Client: The target is the S-adenosylmethionine decarboxylase proenzyme from Bacteroidota.

Target sequence: MNELGLHILMEFNDCSLDILNDLESLEVAMNDAAAASKATIIKSVFHQFSPQGVTGVVVVAESHLAIHTWPEHGYAAVDFFTCNLKMDYKKAYDLLVERLNSKNHNFKSIKRGLIVSKSLENELSNS

Starting nanobody: DVQLQASGGGSVQAGGSLRLSCVASQNINIFFHMGWYRQVPGSQRERVALIYMLSGRPAGSVEGRFTISRDNAKNSIYLQMNNLKPEDSAVYYCRAFRRGSYWGQGTQVTVSS

Predicted starting complex, target first:
């Protein structure tokens, strides 16, 4: 099976609360994370919730990055989805650890678009 | 300690231009981003333009009338303001960010009709 893309799910805990509620700081951090991974940035959109929290997306030629923050929990979720399997998502992750001042963080990767070949599907169907 | 010195404000008639300057006391490449903000009395500061130090990419403008730029050799950022309108009258502040915000003293821009 060949995957069409890679989805990196990043968890940032114990972040600085003021950063997680600062739309401008998060917009710059996410744009810089995309740049650090060598992505080609097309545009970004960010929204500040009331009373707190930020959500945003950076659209890149290779797909997108997204963030959603919960300042009340000191937590941010970041999605890094790319169709370029050689993209340096670890540089984006390391940059975000620094920019969010996260003291407890991890990520996992998920292969997306797993395509089963037609020949193999026919063999499995006939068994 | 980081200090930012904003200058270039003044009075101008509508349709005119001004160029604001912000000189940092340290190498501006140490910051994650820098930007220009403006404030009228009784209102919150609003973002005018940003520049991303990692990529050098500028972002934001007032309907395409304002352009942010930098000069690394002079530790400076600039705001070119064209086709000014009375509603652009405000105190303009430069801001630098690295693990915290550093604000310059404001420079007054006054646009008369």
């Amino acid at each position: 099976m060949n995957e069409l893309g890679l989805h990196i799910l990043m968890e940032f805990n114990d972040c600085s609360l003021d950063i997680l509620n600062d739309l401008e700081s998060l917009e710059v951090a996410m744009n810089d994370a995309a740049a650090a991974s060598k992505a080609t940035i097309i545009k970004s959109v960010f929204h500040q919730f009331s009373p707190q929290g930020v959500t945003g997306v950076v659209v890149v030629a290779e797909s997108h990055l997204a963030i959603h923050t919960w300042p009340e929990h000191g937590y941010a979720a970041v999605d890094f989805f790319t169709c370029n399997l050689k993209m340096d998502y670890k540089k984006a992750y390391d940059l975000l650890v620094e920019r969010l001042n996260s003291k407890n963080h991890n990520f996992k990767s998920i292969k997306r678009g797993l395509i089963v070949s037609k020949s193999l599907e026919n063999e499995l169907s006939n068994s | 300690d980081v200090q930012l010195q904003a200058s270039g404000g003044g009075s101008v008639q509508a349709g005119g231009s001004l160029r604001l300057s912000c000189v940092a006391s340290q190498n501006i490449n140490i910051f994650f981003h820098m930007g220009w903000y403006r404030q009228v009395p009784g209102s919150q500061r609003e973002r005018v333009a940003l520049i991303y130090m990692l990529s050098g990419r500028p972002a934001g403008s007032v309907e395409g009338r304002f352009t942010i730029s930098r000069d690394n050799a002079k530790n400076s950022i600039y705001l070119q303001m064209n086709n000014l309108k009375p509603e652009d009258s405000a105190v303009y502040y430069c801001r630098a960010f690295r693990r915290g915000s550093y604000w310059g003293q404001g420079t007054q821009v006054t646009v008369s009709s």

Consultant: All structures and binding effects here come from computed predictions of the complex, not from measurements.

Client: Numbering sequentially along each chain, the first step is S to R at binder position 55, where serine grazes the target's A35. What happens?

Consultant: It is predicted to weaken binding. The model cannot place the variant reliably, so contacts offer no explanation. The starting design remains the baseline.

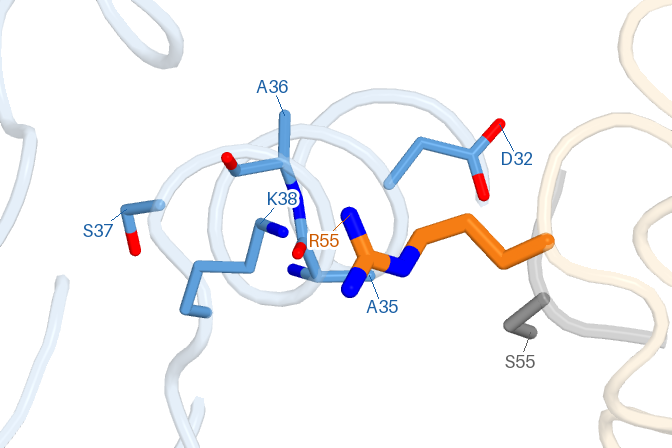
S to R at position 55, overlaid on the earlier pose near target A35, with the old side chain gray, the new orange and target residues blue. In every panel, a dashed line is a polar contact in that particular model; the discussion ignores those that don't recur across predictions.

Client: Next come Y to L at position 52, L to I at 54 and R to S at 99. Y52 rests on target V28 and N31, L54 meets target D32, and binder R99 brushes target E98 and N101.

Consultant: Together they are expected to hurt. No dependable pose emerges, and no single mutation can be blamed.

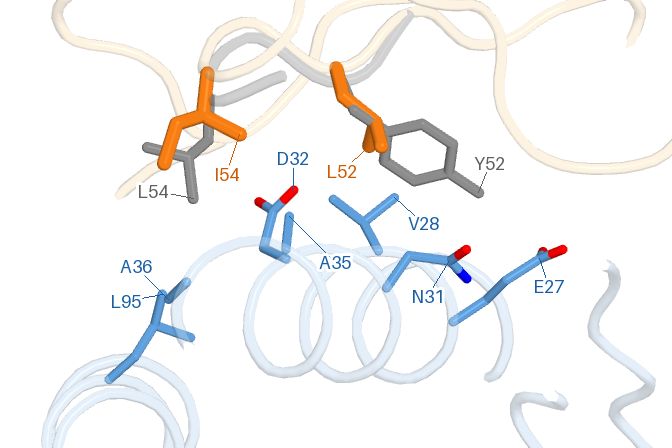
Y to L at position 52 and L to I at 54, overlaid on the earlier pose near target V28, N31 and D32.

Client: What about Y to L at position 52 with F to L at 97, whose ring lies against target S25?

Consultant: This variant is less likely to bind, by the model. Its placement is also uncertain; losing either ring might matter.

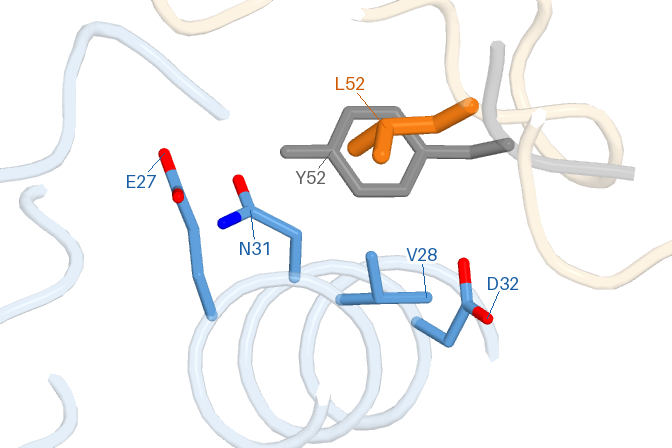
Y to L at position 52, near target V28 and N31.

Client: And F to Y at position 32, which leans on the target's R99?

Consultant: That is predicted to improve binding and becomes the baseline. Tyrosine keeps the same contact. Its hydroxyl may suit the charged surroundings, though no new bond explains the gain.

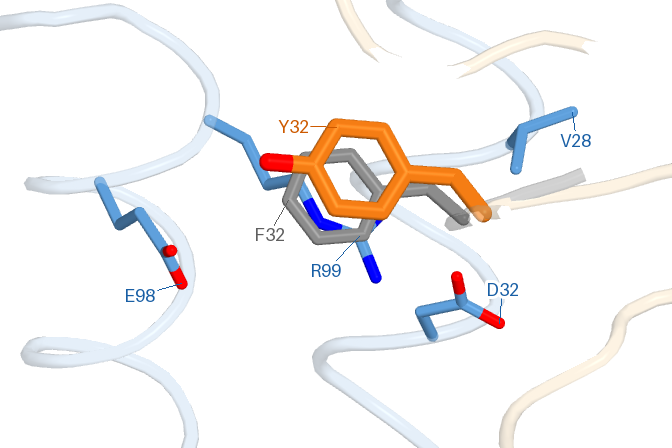
F to Y at position 32, beside target E98 and R99.

Client: Now Y to R at position 32 and Y to E at 52, replacing the rings against target R99 and against target V28 and N31?

Consultant: They are predicted to impair binding severely. There is no trustworthy pose, but repulsion is plausible: arginine would sit near target R99, and glutamate near target E27 and D32.

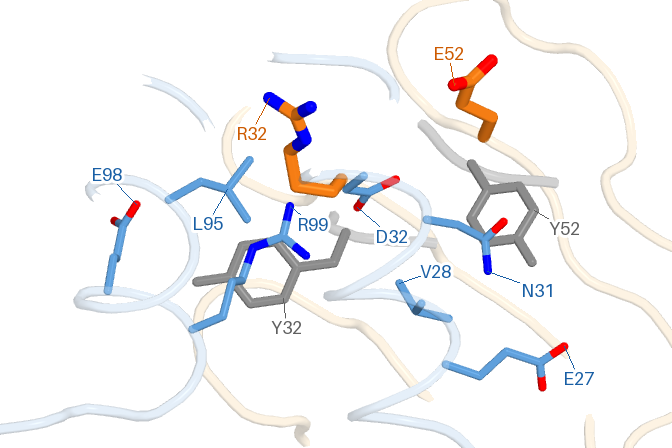
Y to R at position 32 and Y to E at 52, with target E27, D32 and R99.

Client: What if Y to S at position 52 alone removes the ring from target V28 and N31?

Consultant: It is expected to help, and is carried forward. Serine hydrogen-bonds to target D32, suggesting that a small donor fits here. Elsewhere, binder H33 gains contact with target S25 and binder L50 with target E24, while binder Y37 and R95 lose their bonds to E24.

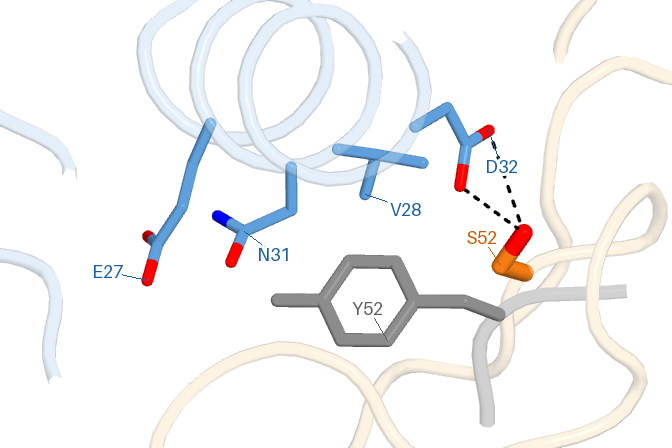
Y to S at position 52, near target V28, N31 and D32.

Client: Then L to D at position 50, the leucine now touching target E24?

Consultant: The design is far less likely to bind, by the model. Aspartate only skims target E24 and V28, and binder R47 loses its salt bridge to target E27. Another negative charge probably suits this acidic patch poorly.

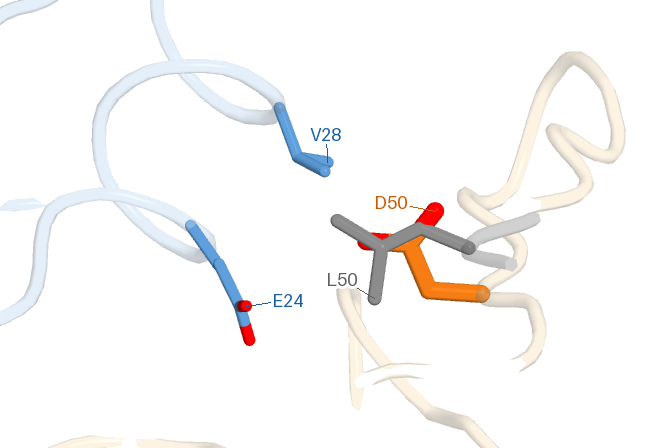
L to D at position 50, beside target E24 and V28.

Client: This step pairs L to Y at position 54 with S to R at 55, both in CDR2. L54 touches target D32, while S55 has no lasting partner.

Consultant: The pair is predicted to strengthen binding and joins the baseline. Y54 spreads across target D32, A35, A36 and L95, while R55 hydrogen-bonds to target N31 and touches I41. The larger ring plausibly covers more nonpolar surface, but this step cannot separate the two mutations.

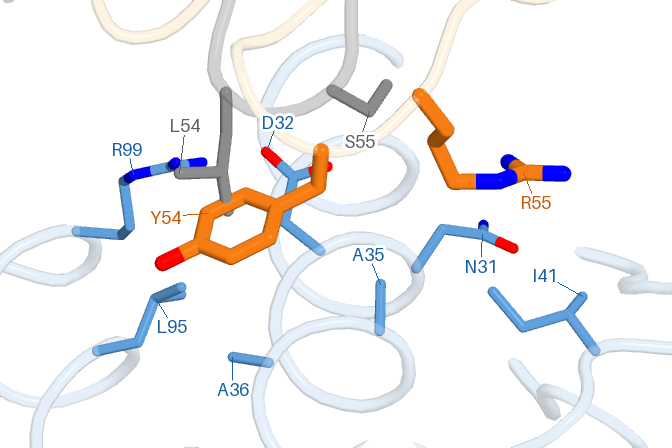
L to Y at position 54 and S to R at 55, with target N31, A35, A36, I41 and L95.

Client: In CDR3, how about R to Q at position 95 and R to S at 98? These arginines form salt bridges with target E24 and E98, respectively.

Consultant: That is expected to hurt badly. Neither replacement holds a stable contact, so the likely cost is lost charge pairing with both glutamates.

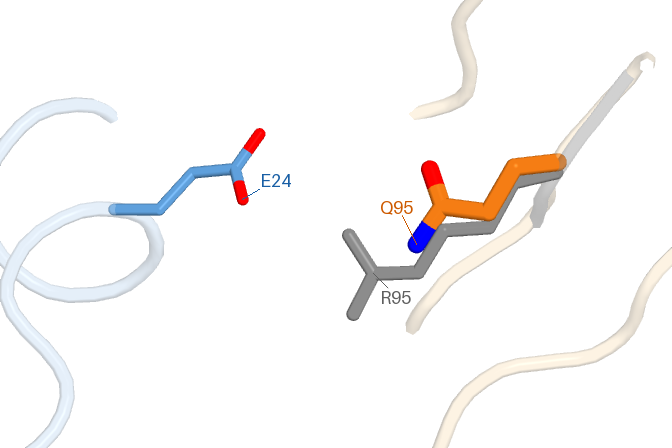
R to Q at position 95, near target E24.

Client: And S to G at position 52, where serine bonds to target D32?

Consultant: It is predicted to weaken binding greatly. Glycine scarcely reaches target V28 and D32, and binder Y54 loses contact with target L95. The backbone of binder M53 gains a bond to D32, apparently a poor substitute. Serine may both supply a hydroxyl and steady the loop.

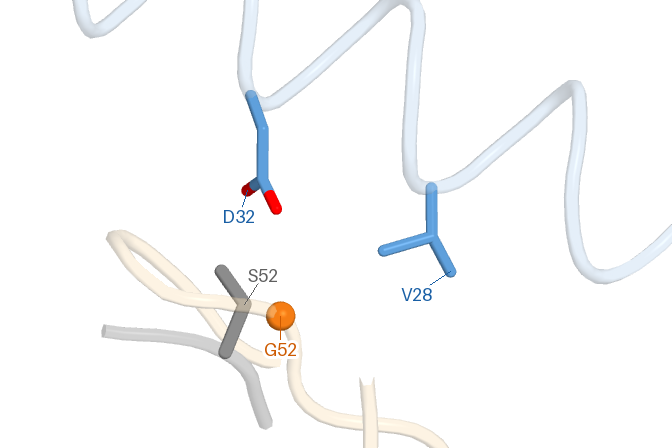
S to G at position 52, near target V28 and D32.

Client: What does R to N at position 98 do alone, given the arginine's salt bridge to target E98?

Consultant: It is predicted to impair binding. The shorter, neutral asparagine finds no steady partner, which suggests that the bridge matters in its own right.

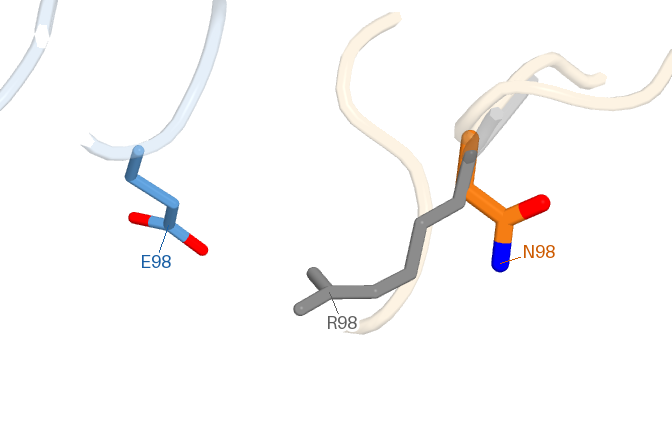
R to N at binder position 98, facing target E98.

Client: Next are Y to N at position 32, H to F at 33 and R to I at 55. Y32 bonds to target E98 and touches R99, H33 lies on target S25 and V28, and R55 engages target N31 and I41.

Consultant: The combination is expected to hurt, so the baseline stands. All three replacements still touch the target, but the hydrogen bonds to its E98 and N31 disappear, as does binder R98's salt bridge. Those polar losses may outweigh F33's added contact with target E24.

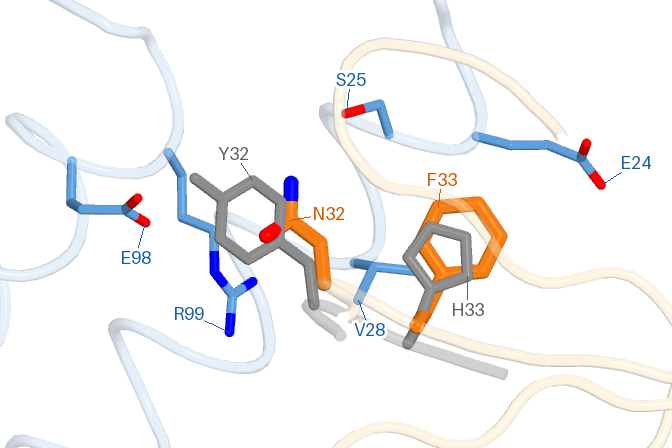
Y to N at position 32 and H to F at 33, with target S25, V28, E98 and R99.

Client: Suppose H to F at position 33 comes instead with R to M at 57 and F to N at 97? R57 pairs with target E27, and F97 rests on target S25.

Consultant: This design is more likely to bind, by the model, and becomes the baseline. F33 keeps the contacts with target S25 and V28, M57 also settles on V28, and N97 just brushes S25. Better nonpolar cover of that valine could explain it, though no mutation earns individual credit.

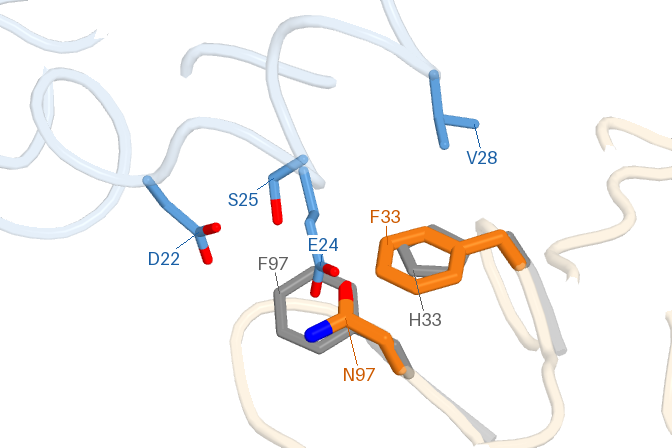
H to F at position 33 and F to N at 97, near target S25 and V28.

Client: Then F to E at position 33, replacing that ring on target S25 and V28?

Consultant: It is predicted to weaken binding. Glutamate retains only V28, although binder N97 gains a hydrogen bond to S25. An acid is probably unwelcome beside the valine and target E24.

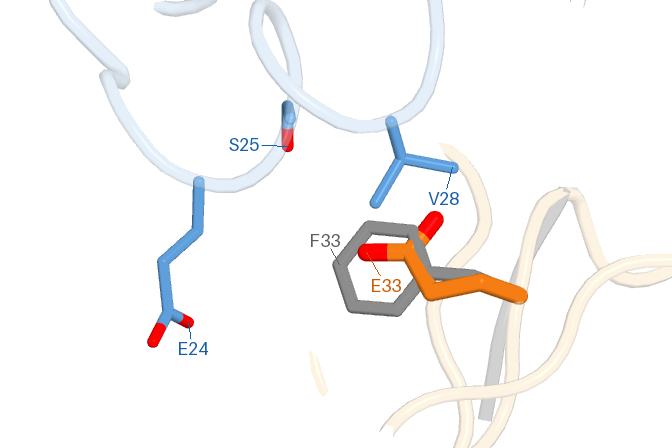
F to E at position 33, near target E24, S25 and V28.

Client: What about S to V at position 52 with Y to L at 54? Serine bonds to target D32, and tyrosine covers target D32, A35, A36 and L95.

Consultant: They are predicted to impair binding sharply. Valine touches target V28 but has no hydroxyl for D32, and leucine merely grazes target R99. Losing both the bond and the broad aromatic contact is the likely cause.

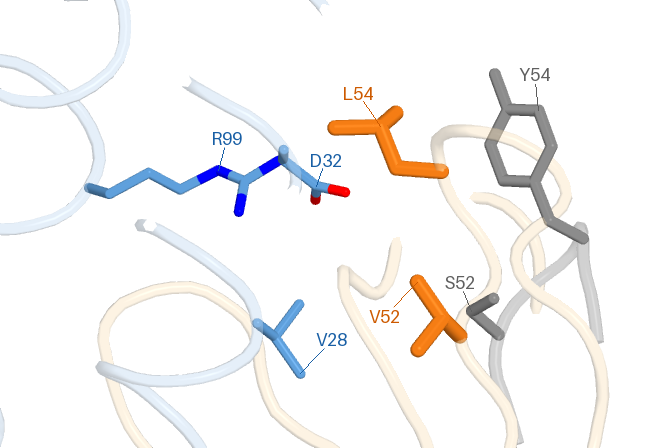
S to V at position 52 and Y to L at 54, with the old binder overlaid on the new pose near target V28, D32 and R99.

Client: And G to Q at position 100, which has no stable contact?

Consultant: Predicted binding is about unchanged, and the baseline keeps glycine. Glutamine finds no partner either, presumably lying too far away.

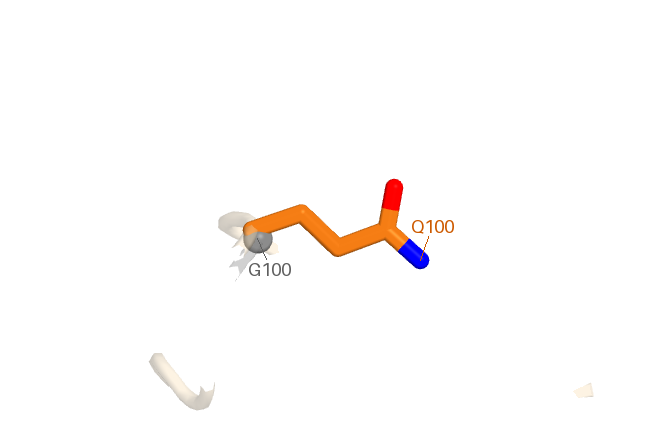
G to Q at position 100, with no target residue close enough to draw.

Client: How about Y to D at position 32, where tyrosine bonds to target E98 and lies against E98 and R99?

Consultant: It is expected to make little difference, so tyrosine stays. Aspartate forms a salt bridge with target R99, perhaps offsetting the lost E98 contacts.

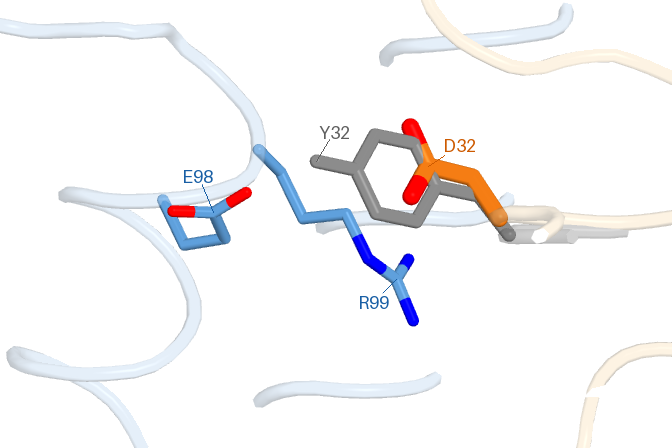
Y to D at binder position 32, beside target E98 and R99.

Client: And R to G at position 55, where arginine bonds to target N31 and touches I41?

Consultant: The variant is about as likely to bind, by the model, and the baseline keeps arginine. Glycine loses both contacts, while binder M57 picks up target E27. The arginine seems dispensable here, hinting that Y54 mattered more when they arrived together.

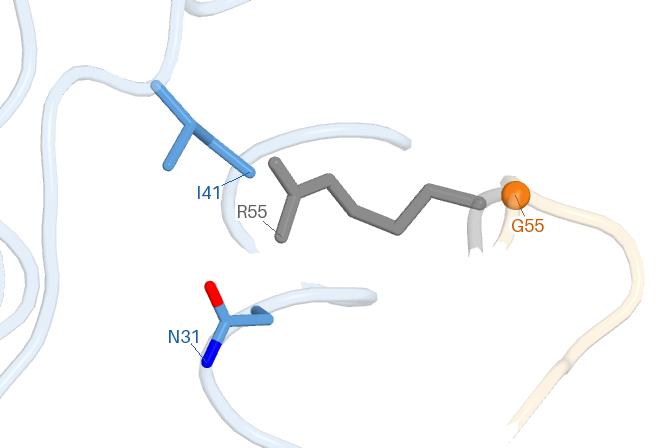
R to G at position 55, near target N31 and I41.

Client: Which design is best overall?

Consultant: The current baseline, which is predicted to bind far better than the start: DVQLQASGGGSVQAGGSLRLSCVASQNINIFYFMGWYRQVPGSQRERVALISMYRGMPAGSVEGRFTISRDNAKNSIYLQMNNLKPEDSAVYYCRANRRGSYWGQGTQVTVSS

It carries F to Y at position 32, H to F at 33, Y to S at 52, L to Y at 54, S to R at 55, R to M at 57 and F to N at 97.

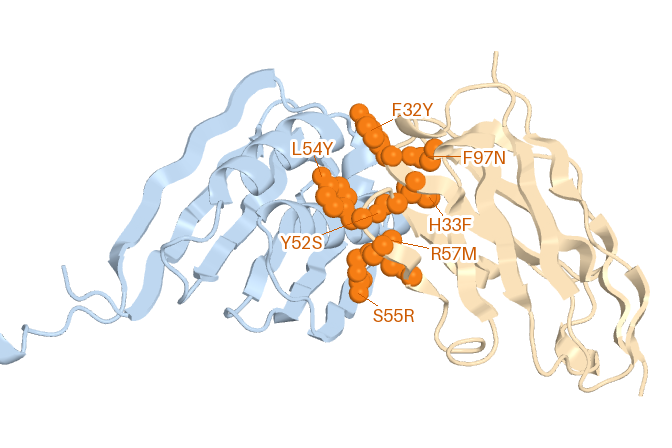
The final complex, with the target pale blue, the binder pale orange and side chains that differ from the start as orange spheres.

Client: So what does this target want from a binder?

Consultant: The predictions favor positive charges facing its acidic helices: binder R47 against target E24 and E27, binder R95 against E24, and binder R98 and R99 against target E98. Binder Y37 adds a hydrogen bond to E24.

They also favor a small hydrogen-bond donor, serine, at binder position 52 for target D32, tyrosine at 54 over target A35, A36 and L95, and nonpolar side chains at 33 and 57 around target V28, though the evidence for 54 and 57 comes from combined mutations. Binder position 32 accepts tyrosine or aspartate, while 55 and 100 appear to contribute little in the final design. The predictions argue against acids at 33 or 50, removing the hydroxyl at 52, and stripping the CDR3 arginines of their charge.